The target is the DUF4258 domain-containing protein from Actinomycetes, possibly one domain of it: MPRKITIHGEERLRQRGITREDVESALNRPHRVKPGQLGSKWVYGYDTEGRILKVCISTNDENTVITAARPDSN
The binder is a three-helix miniprotein of 89 residues, and its starting sequence is: NSKNLSLEEKLLLAADLAQKAYEAAQAKPSFSVEDKIMKAVAVFIDELDENLSDIDPKIAQVGLNAVKESIKKGSFSRDEVFQKMLAAQ
Nothing here was tested in the laboratory; the structures and every effect on binding are a model's predictions.

Problem: The parent is the design that each trial modifies, and here it is the starting design. The trial makes Glu47→Trp/Ile55→Glu. Glu47, on the binder's second helix, forms a salt bridge with the target's Arg12. Ile55, in the loop after that helix, only grazes the target's Gln37. Tell me whether the Glu47→Trp/Ile55→Glu variant gains or loses affinity for the target.

Solution: It loses affinity, and the predicted drop is large. The model can't place either new side chain reliably, so there are no new contacts to read. One plausible factor is that tryptophan has no charge to offer Arg12, but the two mutations can't be told apart. The parent stays as it was.

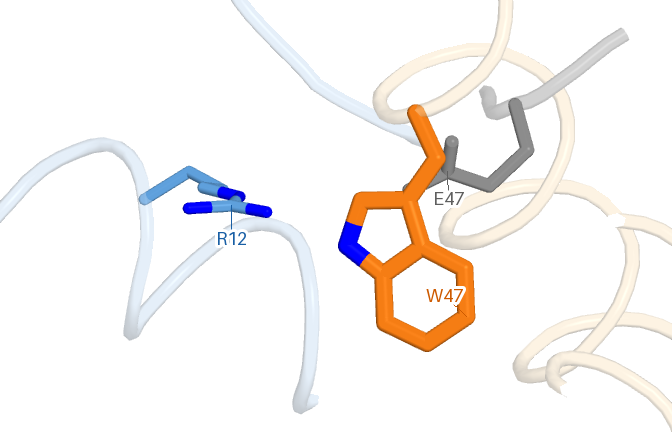
Glu47→Trp at the interface, with the old side chain in gray, the new one in orange and the target's Arg12 in blue. Here and below, any dashes link polar atoms that lie close in one sampled model; only those that persist from model to model count as bonds in the text.

Problem: Ala42 sits on the second helix, where its small side chain rests against the target's His8. The trial makes a single mutation, Ala42→Leu. True or false: Ala42→Leu strengthens binding to the target.

Solution: False; binding gets much weaker in the prediction. The modelled position of Leu42 is too uncertain to describe its contacts. Since this mutation stands alone, the loss belongs to it, and the likely reason is size: leucine is much bulkier than alanine, and the space beside His8 may not admit it. The parent is kept.

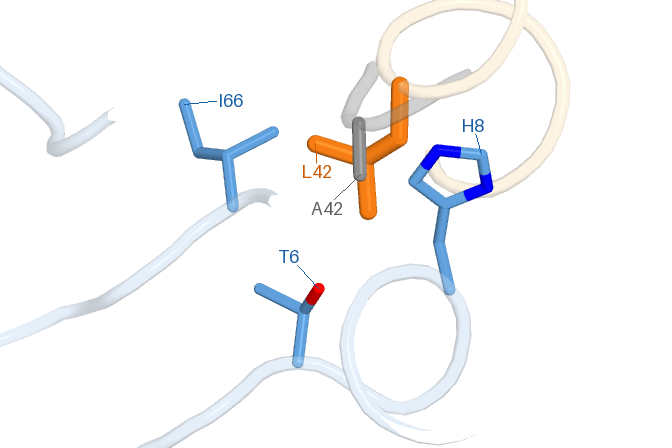
Ala42→Leu, shown with the target's Thr6, His8 and Ile66.

Problem: The same alanine, still touching the target's His8, can be replaced by a longer and more flexible side chain. The trial makes Ala42→Met. Would Ala42→Met likely compromise the hold of the binder on the target?

Solution: Yes, likely compromising it, with a large predicted loss. Again the model gives no dependable placement for the new residue. Methionine is flexible, yet it is still a long, greasy side chain, so the result is consistent with a site that has little room for one. The parent is unchanged.

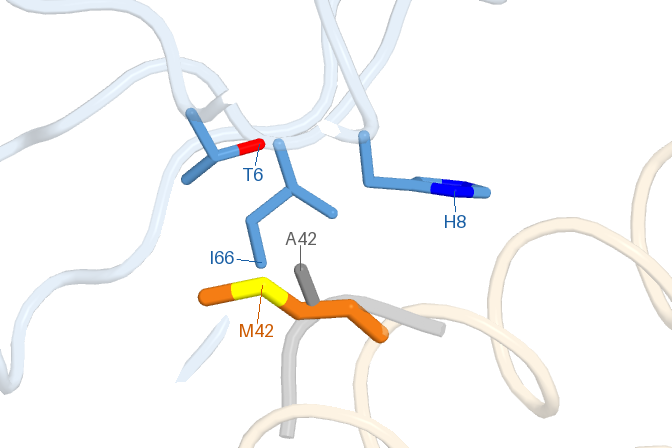
Ala42→Met, shown with the target's Thr6, His8 and Ile66.

Problem: Phe44 and Ile45 are neighbours on the second helix, and both lie against the target's Leu38. The trial makes Phe44→Met/Ile45→Phe, which keeps both positions hydrophobic but changes their shapes. Could you give me your best estimate of whether Phe44→Met/Ile45→Phe strengthens, weakens or preserves binding to the target?

Solution: Weakens, by this estimate, and heavily. No trustworthy contacts emerge for Met44 or Phe45. Because the hydrophobic character is retained, the change in size and shape is the likelier culprit, though the trial doesn't show which position matters more. The parent stands.

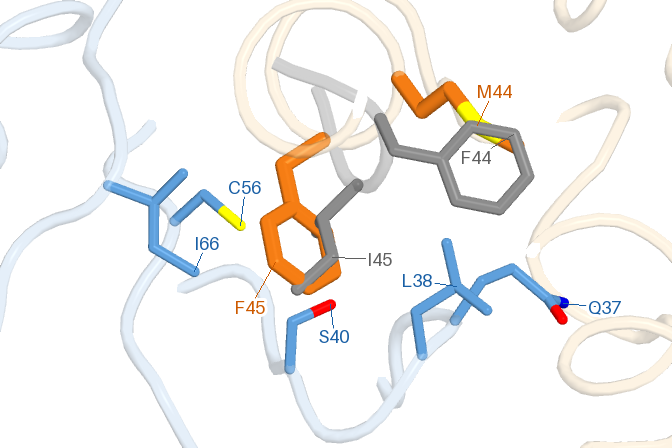
Phe44→Met/Ile45→Phe, shown with the target's Gln37, Leu38, Ser40, Cys56 and Ile66.

Problem: Val43, on the second helix, touches the target's His8, while Glu47, one helical turn further on, holds Arg12 through a salt bridge. The trial makes Val43→Gln/Glu47→Trp. Tell me whether the Val43→Gln/Glu47→Trp variant gains or loses affinity for the target.

Solution: It loses affinity, by a wide predicted margin. The variant's placement is unreliable, so its contacts remain unknown. The pair gives up both a hydrophobic side chain and a negative charge facing an arginine, and either could contribute. The parent carries on unaltered.

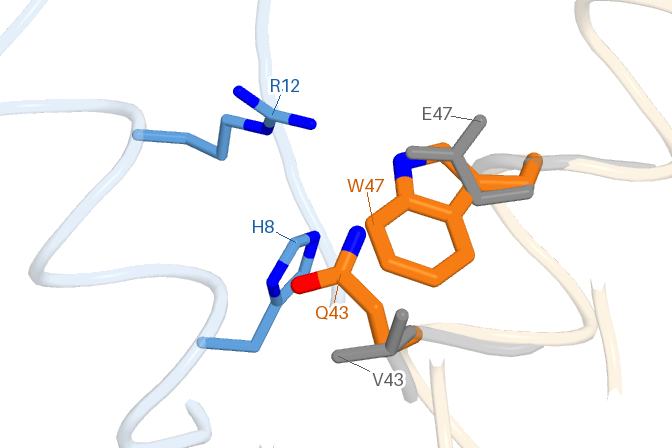
Val43→Gln/Glu47→Trp laid onto the earlier design's pose, with the target's His8 and Arg12.

Problem: Ile55, in the loop between the second and third helices, makes only slight contact with the target's Gln37. The trial makes Ile55→Leu, exchanging one hydrophobic side chain for another of the same size. True or false: Ile55→Leu strengthens binding to the target.

Solution: False; binding gets weaker in the prediction, though not drastically. The model doesn't settle on a clear arrangement for Leu55. Size and polarity hardly change, and the slight original contact doesn't explain the loss. A difference in side-chain shape is the only obvious lead. The parent remains.

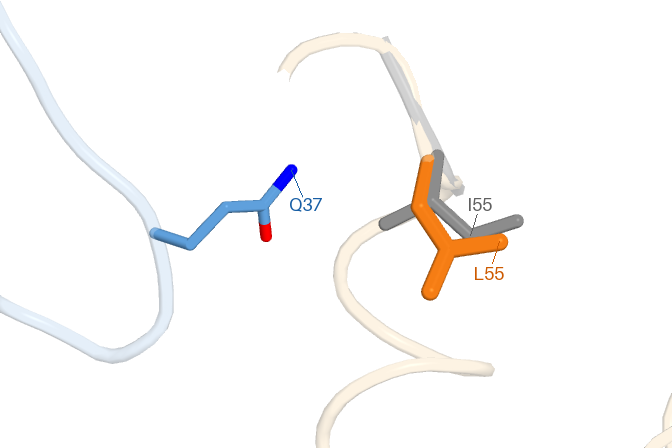
Ile55→Leu laid onto the earlier design's pose, with the target's Gln37.

Problem: Ser53 begins the stretch of loop leading away from the second helix. Its backbone, rather than its side chain, hydrogen-bonds to the target's Gln37. The trial makes Ser53→Asp. Would Ser53→Asp likely compromise the hold of the binder on the target?

Solution: Yes, likely compromising it, and the predicted damage is severe. The model offers no firm contacts for Asp53, so it is unclear whether the backbone hydrogen bond survives. The main chemical novelty is a negative charge, which may be unwelcome here. The parent is retained.

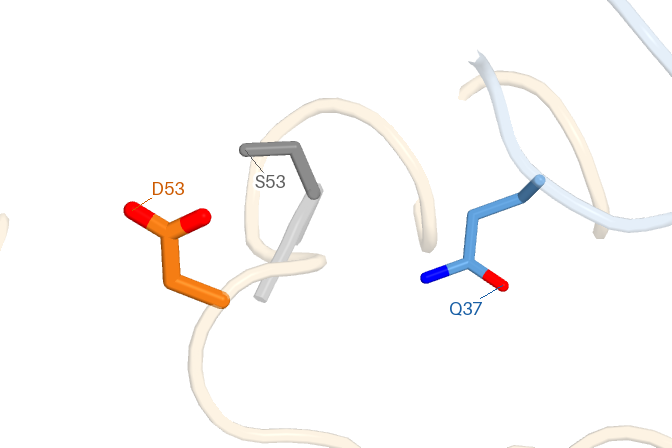
Ser53→Asp laid onto the earlier design's pose, with the target's Gln37.

Problem: Val43 rests against the target's His8 from the second helix, and Leu52, at the start of the following loop, grazes Gln37. The trial makes Val43→Leu/Leu52→Ser. Could you give me your best estimate of whether Val43→Leu/Leu52→Ser strengthens, weakens or preserves binding to the target?

Solution: Weakens, by this estimate, and by a great deal. Neither replacement has a pose firm enough to interpret. Leu43 is larger than valine, while Ser52 is smaller and more polar than leucine; either change might hurt, and the trial can't divide the blame. The parent holds its place.

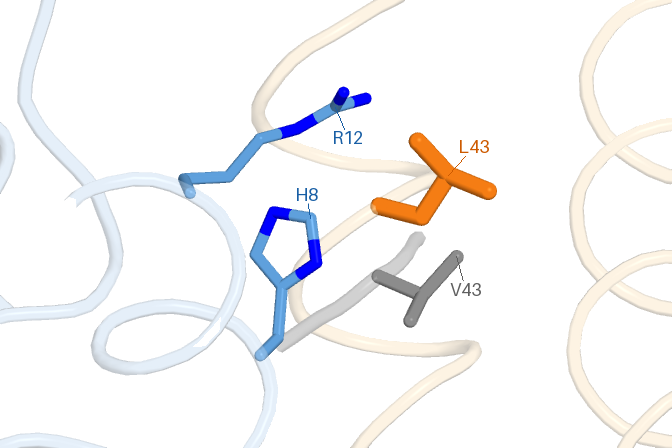
Val43→Leu, shown with the target's His8 and Arg12.

Problem: Two acidic residues sit side by side on the second helix. Asp46 forms a salt bridge with the target's Arg12 and also contacts and hydrogen-bonds to His8 and Thr67; Glu47 forms a second salt bridge with Arg12. The trial makes Asp46→Asn/Glu47→Lys. Tell me whether the Asp46→Asn/Glu47→Lys variant gains or loses affinity for the target.

Solution: It loses affinity, with a large predicted penalty. New contacts can't be assigned with any assurance. The charge argument is simple, though: asparagine is neutral and lysine is positive, so the attraction to Arg12 should fade and may turn to repulsion. The parent is left intact.

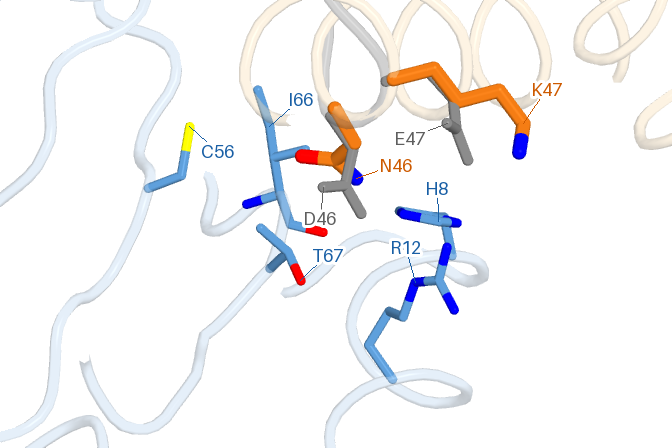
Asp46→Asn/Glu47→Lys laid onto the earlier design's pose, with the target's His8, Arg12, Cys56, Ile66 and Thr67.

Problem: Asp49 lies further along the second helix, where it rests against the target's Trp42. The trial makes Asp49→Asn, which keeps the size nearly constant but removes the negative charge. True or false: Asp49→Asn strengthens binding to the target.

Solution: True, binding improves, and the predicted gain is large. Asn49 keeps the contact with Trp42, while its side chain adds hydrogen bonds to Ser40 and to the backbone of Gln37. A neutral polar group probably suits this spot better than a charged one. This mutation is carried forward, so the parent now has Asn49.

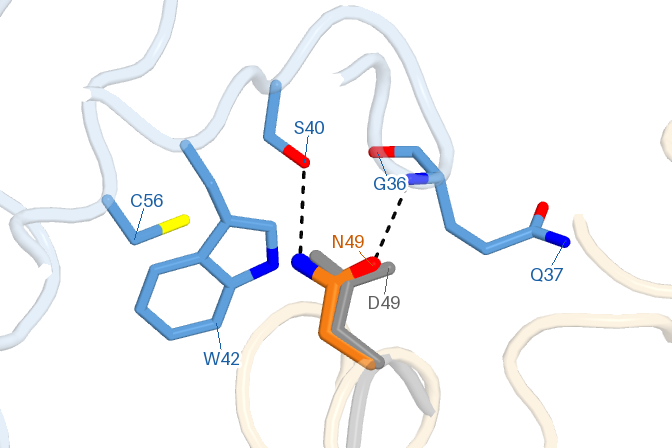
Asp49→Asn, shown with the target's Gly36, Gln37, Ser40, Trp42 and Cys56.

Problem: In the new parent, Leu48 on the second helix touches the target's Gln37 and Leu38, and nearby Glu50 only brushes Trp42. The trial makes Leu48→Met/Glu50→Leu. Would Leu48→Met/Glu50→Leu likely compromise the hold of the binder on the target?

Solution: Yes, likely compromising it, to a moderate degree in the prediction. Met48 keeps Gln37 but loses Leu38, and Leu50 makes only a fleeting contact with Asn74. In the loop, a backbone hydrogen bond to Gln37 shifts from Ile55 to Leu52. The reduced contact with Leu38 may matter, but the pair can't be separated. The parent keeps Leu48 and Glu50.

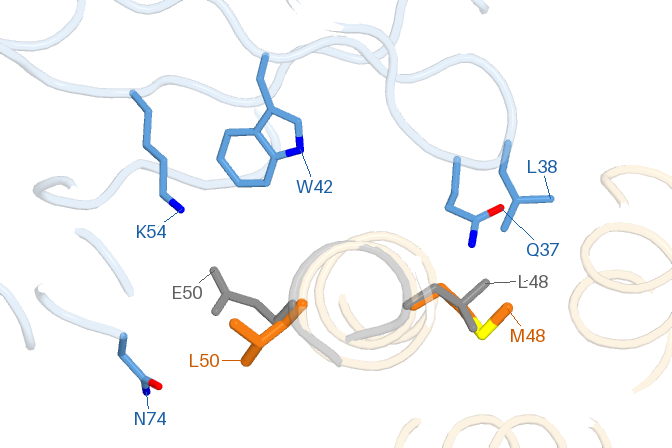
Leu48→Met/Glu50→Leu, shown with the target's Gln37, Leu38, Trp42, Lys54 and Asn74.

Problem: Asn49 now hydrogen-bonds to Ser40 and to the backbone of Gln37 on the target, and rests against Trp42. The trial makes Asn49→Glu, with a longer side chain that carries a negative charge. Could you give me your best estimate of whether Asn49→Glu strengthens, weakens or preserves binding to the target?

Solution: Weakens, by this estimate, and strongly. Yet Glu49 looks busy: it touches Gly36, Gln37 and Trp42, and hydrogen-bonds to Trp42 and to the backbone of Gln37. Asp46 gains a hydrogen bond to Thr67, while the Ser40 bond and Leu48's contact with Gln37 disappear. The restored charge is a likely cost, and counting contacts alone would mislead. The parent keeps Asn49.

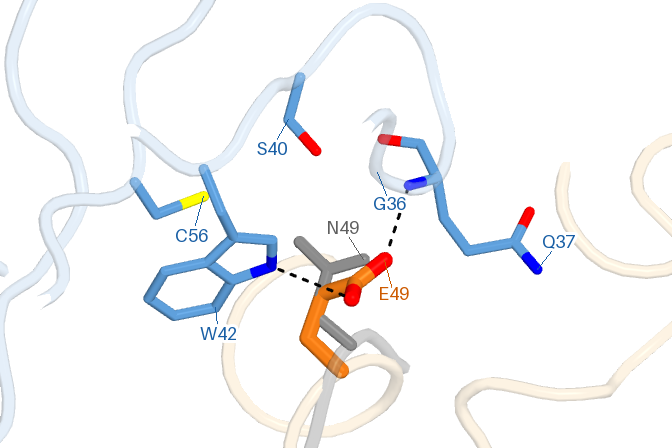
Asn49→Glu, shown with the target's Gly36, Gln37, Ser40, Trp42 and Cys56.

Problem: Lys39, early on the second helix, forms a salt bridge with the target's Glu11. Leu48, two turns or more along, touches Gln37 and Leu38. The trial makes Lys39→Ile/Leu48→Phe. Tell me whether the Lys39→Ile/Leu48→Phe variant gains or loses affinity for the target.

Solution: It loses affinity, and the computed loss is large. Ile39 now touches Ile7 instead of pairing with Glu11, and Phe48 retains Gln37 but not Leu38. Isoleucine can't answer Glu11's charge or hydrogen-bond to it through its side chain, which may explain part of the loss; the share due to Phe48 is unknown. The parent is not replaced.

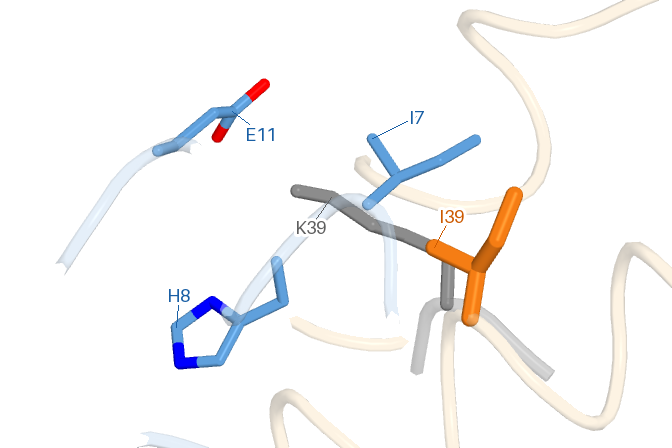
Lys39→Ile, shown with the target's Ile7, His8 and Glu11.

Problem: Ser53, in the loop, reaches the target's Gln37 through a backbone hydrogen bond. The trial makes Ser53→Pro, a rigid and uncharged replacement. True or false: Ser53→Pro strengthens binding to the target.

Solution: False; binding is essentially unchanged in the prediction. Pro53 keeps the backbone hydrogen bond to Gln37. That fits a position whose backbone does the work and whose side chain can vary, provided it brings no charge. With no improvement to carry forward, the parent keeps serine.

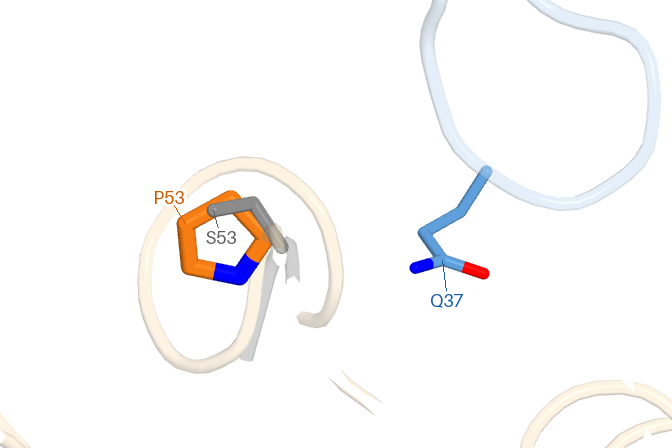
Ser53→Pro, shown with the target's Gln37.

Problem: Asp54, in the loop, just grazes the target's Gln37, and Ala60, on the third helix, lies against Leu38. The trial makes Asp54→Asn/Ala60→Leu. Would Asp54→Asn/Ala60→Leu likely compromise the hold of the binder on the target?

Solution: Yes, likely compromising it, by a clear but not extreme predicted amount. Asn54 has no lasting contact, while Leu60 still meets Leu38. Around them, the backbone hydrogen bonds to Gln37 move from Ser53 and Ile55 to Leu48 and Leu52, and Leu48's side chain leaves Gln37. The bulk of Leu60 may force this rearrangement, though Asn54 could share in it. The parent persists.

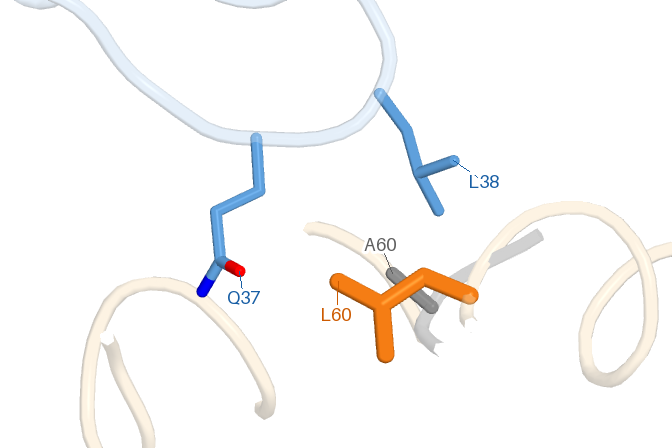
Ala60→Leu, shown with the target's Gln37 and Leu38.

Problem: Lys39 holds the target's Glu11 by a salt bridge, and Ala42, nearly one turn along the same helix, touches Thr6 and His8. The trial makes Lys39→Tyr/Ala42→Asn. Could you give me your best estimate of whether Lys39→Tyr/Ala42→Asn strengthens, weakens or preserves binding to the target?

Solution: Strengthens, by this estimate, with a plain gain. Tyr39 spreads over Ile7, His8 and Glu11 and hydrogen-bonds to Glu11; Asn42 touches Thr6 and Ile66. Tyrosine's aromatic ring and polar hydroxyl may together repay the lost salt bridge, but the trial doesn't isolate either mutation. Both are carried forward into a new parent.

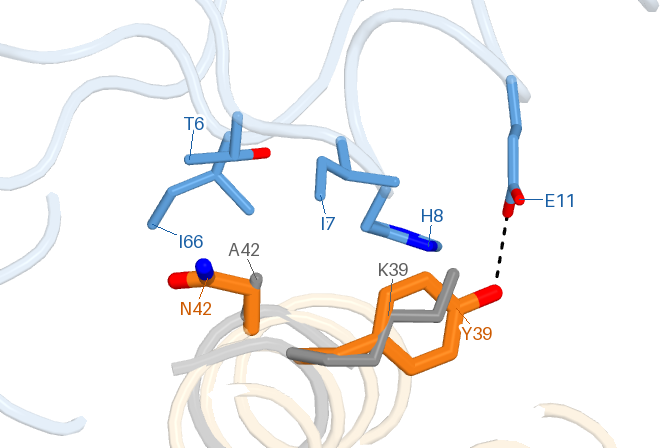
Lys39→Tyr/Ala42→Asn, shown with the target's Thr6, Ile7, His8, Glu11 and Ile66.

Problem: Asn42 in this parent touches the target's Thr6 and Ile66, and Glu47 still forms its salt bridge with Arg12. The trial makes Asn42→Gly/Glu47→Leu. Tell me whether the Asn42→Gly/Glu47→Leu variant gains or loses affinity for the target.

Solution: It loses affinity, and the predicted fall is large. Gly42 makes only faint contact with His8 and Ile66, and Leu47 has no steady partner on the target. Losing the charge that faces Arg12 is a likely contributor, alongside the missing side chain at 42, but their shares are unknown. The parent keeps Asn42 and Glu47.

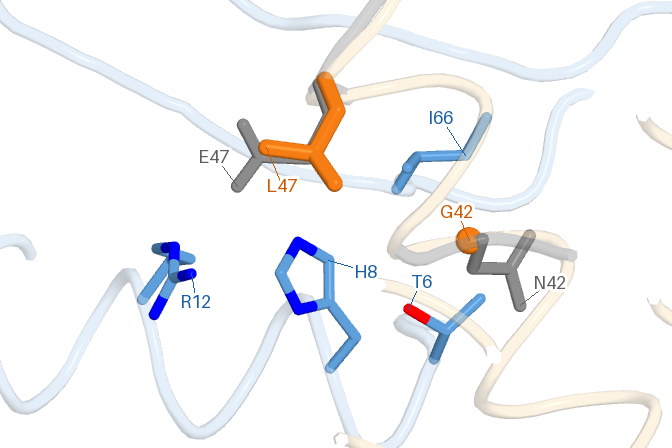
Asn42→Gly/Glu47→Leu, shown with the target's Thr6, His8, Arg12 and Ile66.

Problem: Phe44 lies against the target's Leu38, whereas Glu50, later on the same helix, has no steady contact with the target. The trial makes Phe44→His/Glu50→Gln. True or false: Phe44→His/Glu50→Gln strengthens binding to the target.

Solution: False; binding gets weaker, by a moderate predicted step. His44 only skims Leu38, Gln50 just reaches Arg16, and Glu47 loses its salt bridge with Arg12. Histidine is more polar than phenylalanine and so a poorer match for a leucine, which may account for some of the loss. The parent is preserved.

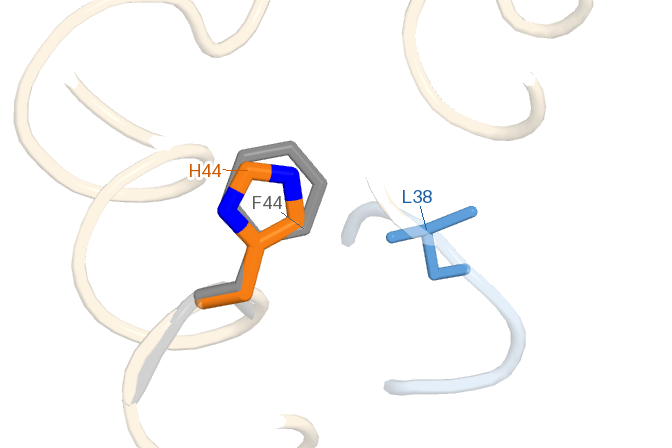
Phe44→His, shown with the target's Leu38.

Problem: Glu50 is on the second helix but has no lasting contact with the target. The trial makes Glu50→Thr by itself. Would Glu50→Thr likely compromise the hold of the binder on the target?

Solution: Unlikely; the hold probably stays the same. Thr50 has no steady contact either. A side chain that the target doesn't engage can plausibly change with little effect. There is no gain to carry forward, so the parent keeps glutamate.

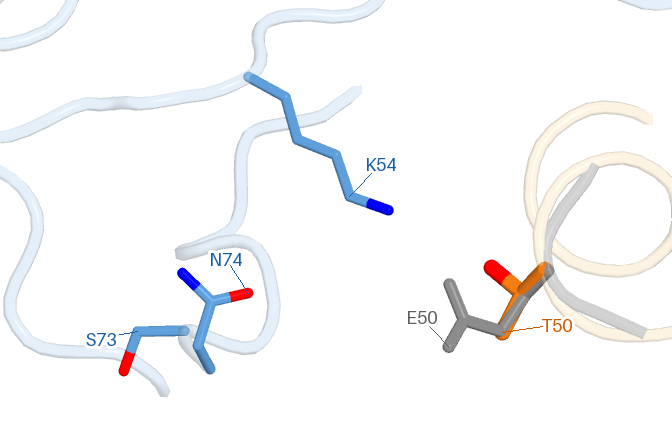
Glu50→Thr, shown with the target's Lys54, Ser73 and Asn74.

The best design overall is therefore the parent with Tyr39, Asn42 and Asn49, predicted to bind far better than the start: NSKNLSLEEKLLLAADLAQKAYEAAQAKPSFSVEDKIMYAVNVFIDELNENLSDIDPKIAQVGLNAVKESIKKGSFSRDEVFQKMLAAQ

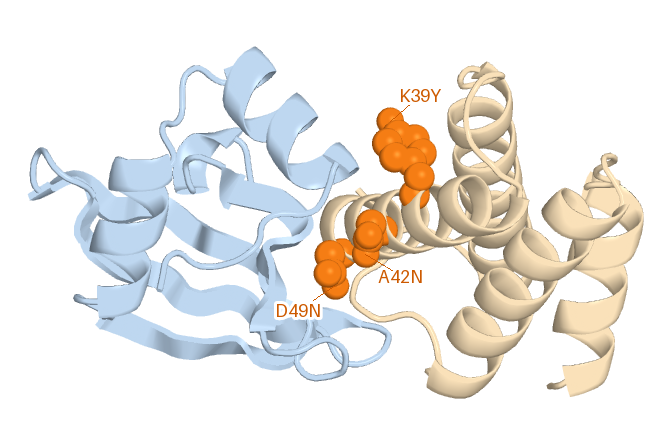
The whole final complex, with the target in pale blue, the binder in pale orange, and Tyr39, Asn42 and Asn49 as orange spheres.

What does this target want from a binder? The predictions favor a second helix that carries most of the interface, with the loop after it and the third helix in support. Position 49 gives the clearest lesson: a neutral, polar asparagine suits the patch around Gln37, Ser40 and Trp42, while aspartate and glutamate both fare much worse.

Near Arg12, the predictions favor keeping acidic Asp46 and Glu47. Every trial that replaces Glu47 loses, though always alongside another mutation. Around Leu38, they favor hydrophobic side chains of the present shapes: Phe44, Ile45 and Leu48 on the second helix, with small Ala60 on the third. Those positions were changed only in pairs, so their separate weights are uncertain. Val43, beside His8, carries the same caution.

At the other end of the helix, tyrosine at 39 and asparagine at 42 work well together, but neither has been tested alone. Long hydrophobic side chains at 42 are best avoided, since leucine and methionine each fail there on their own. In the loop, position 53 tolerates serine or proline but not aspartate, and isoleucine is preferred to leucine at 55. Position 50 accepts threonine without a predicted cost, so it is a freer place to vary the sequence.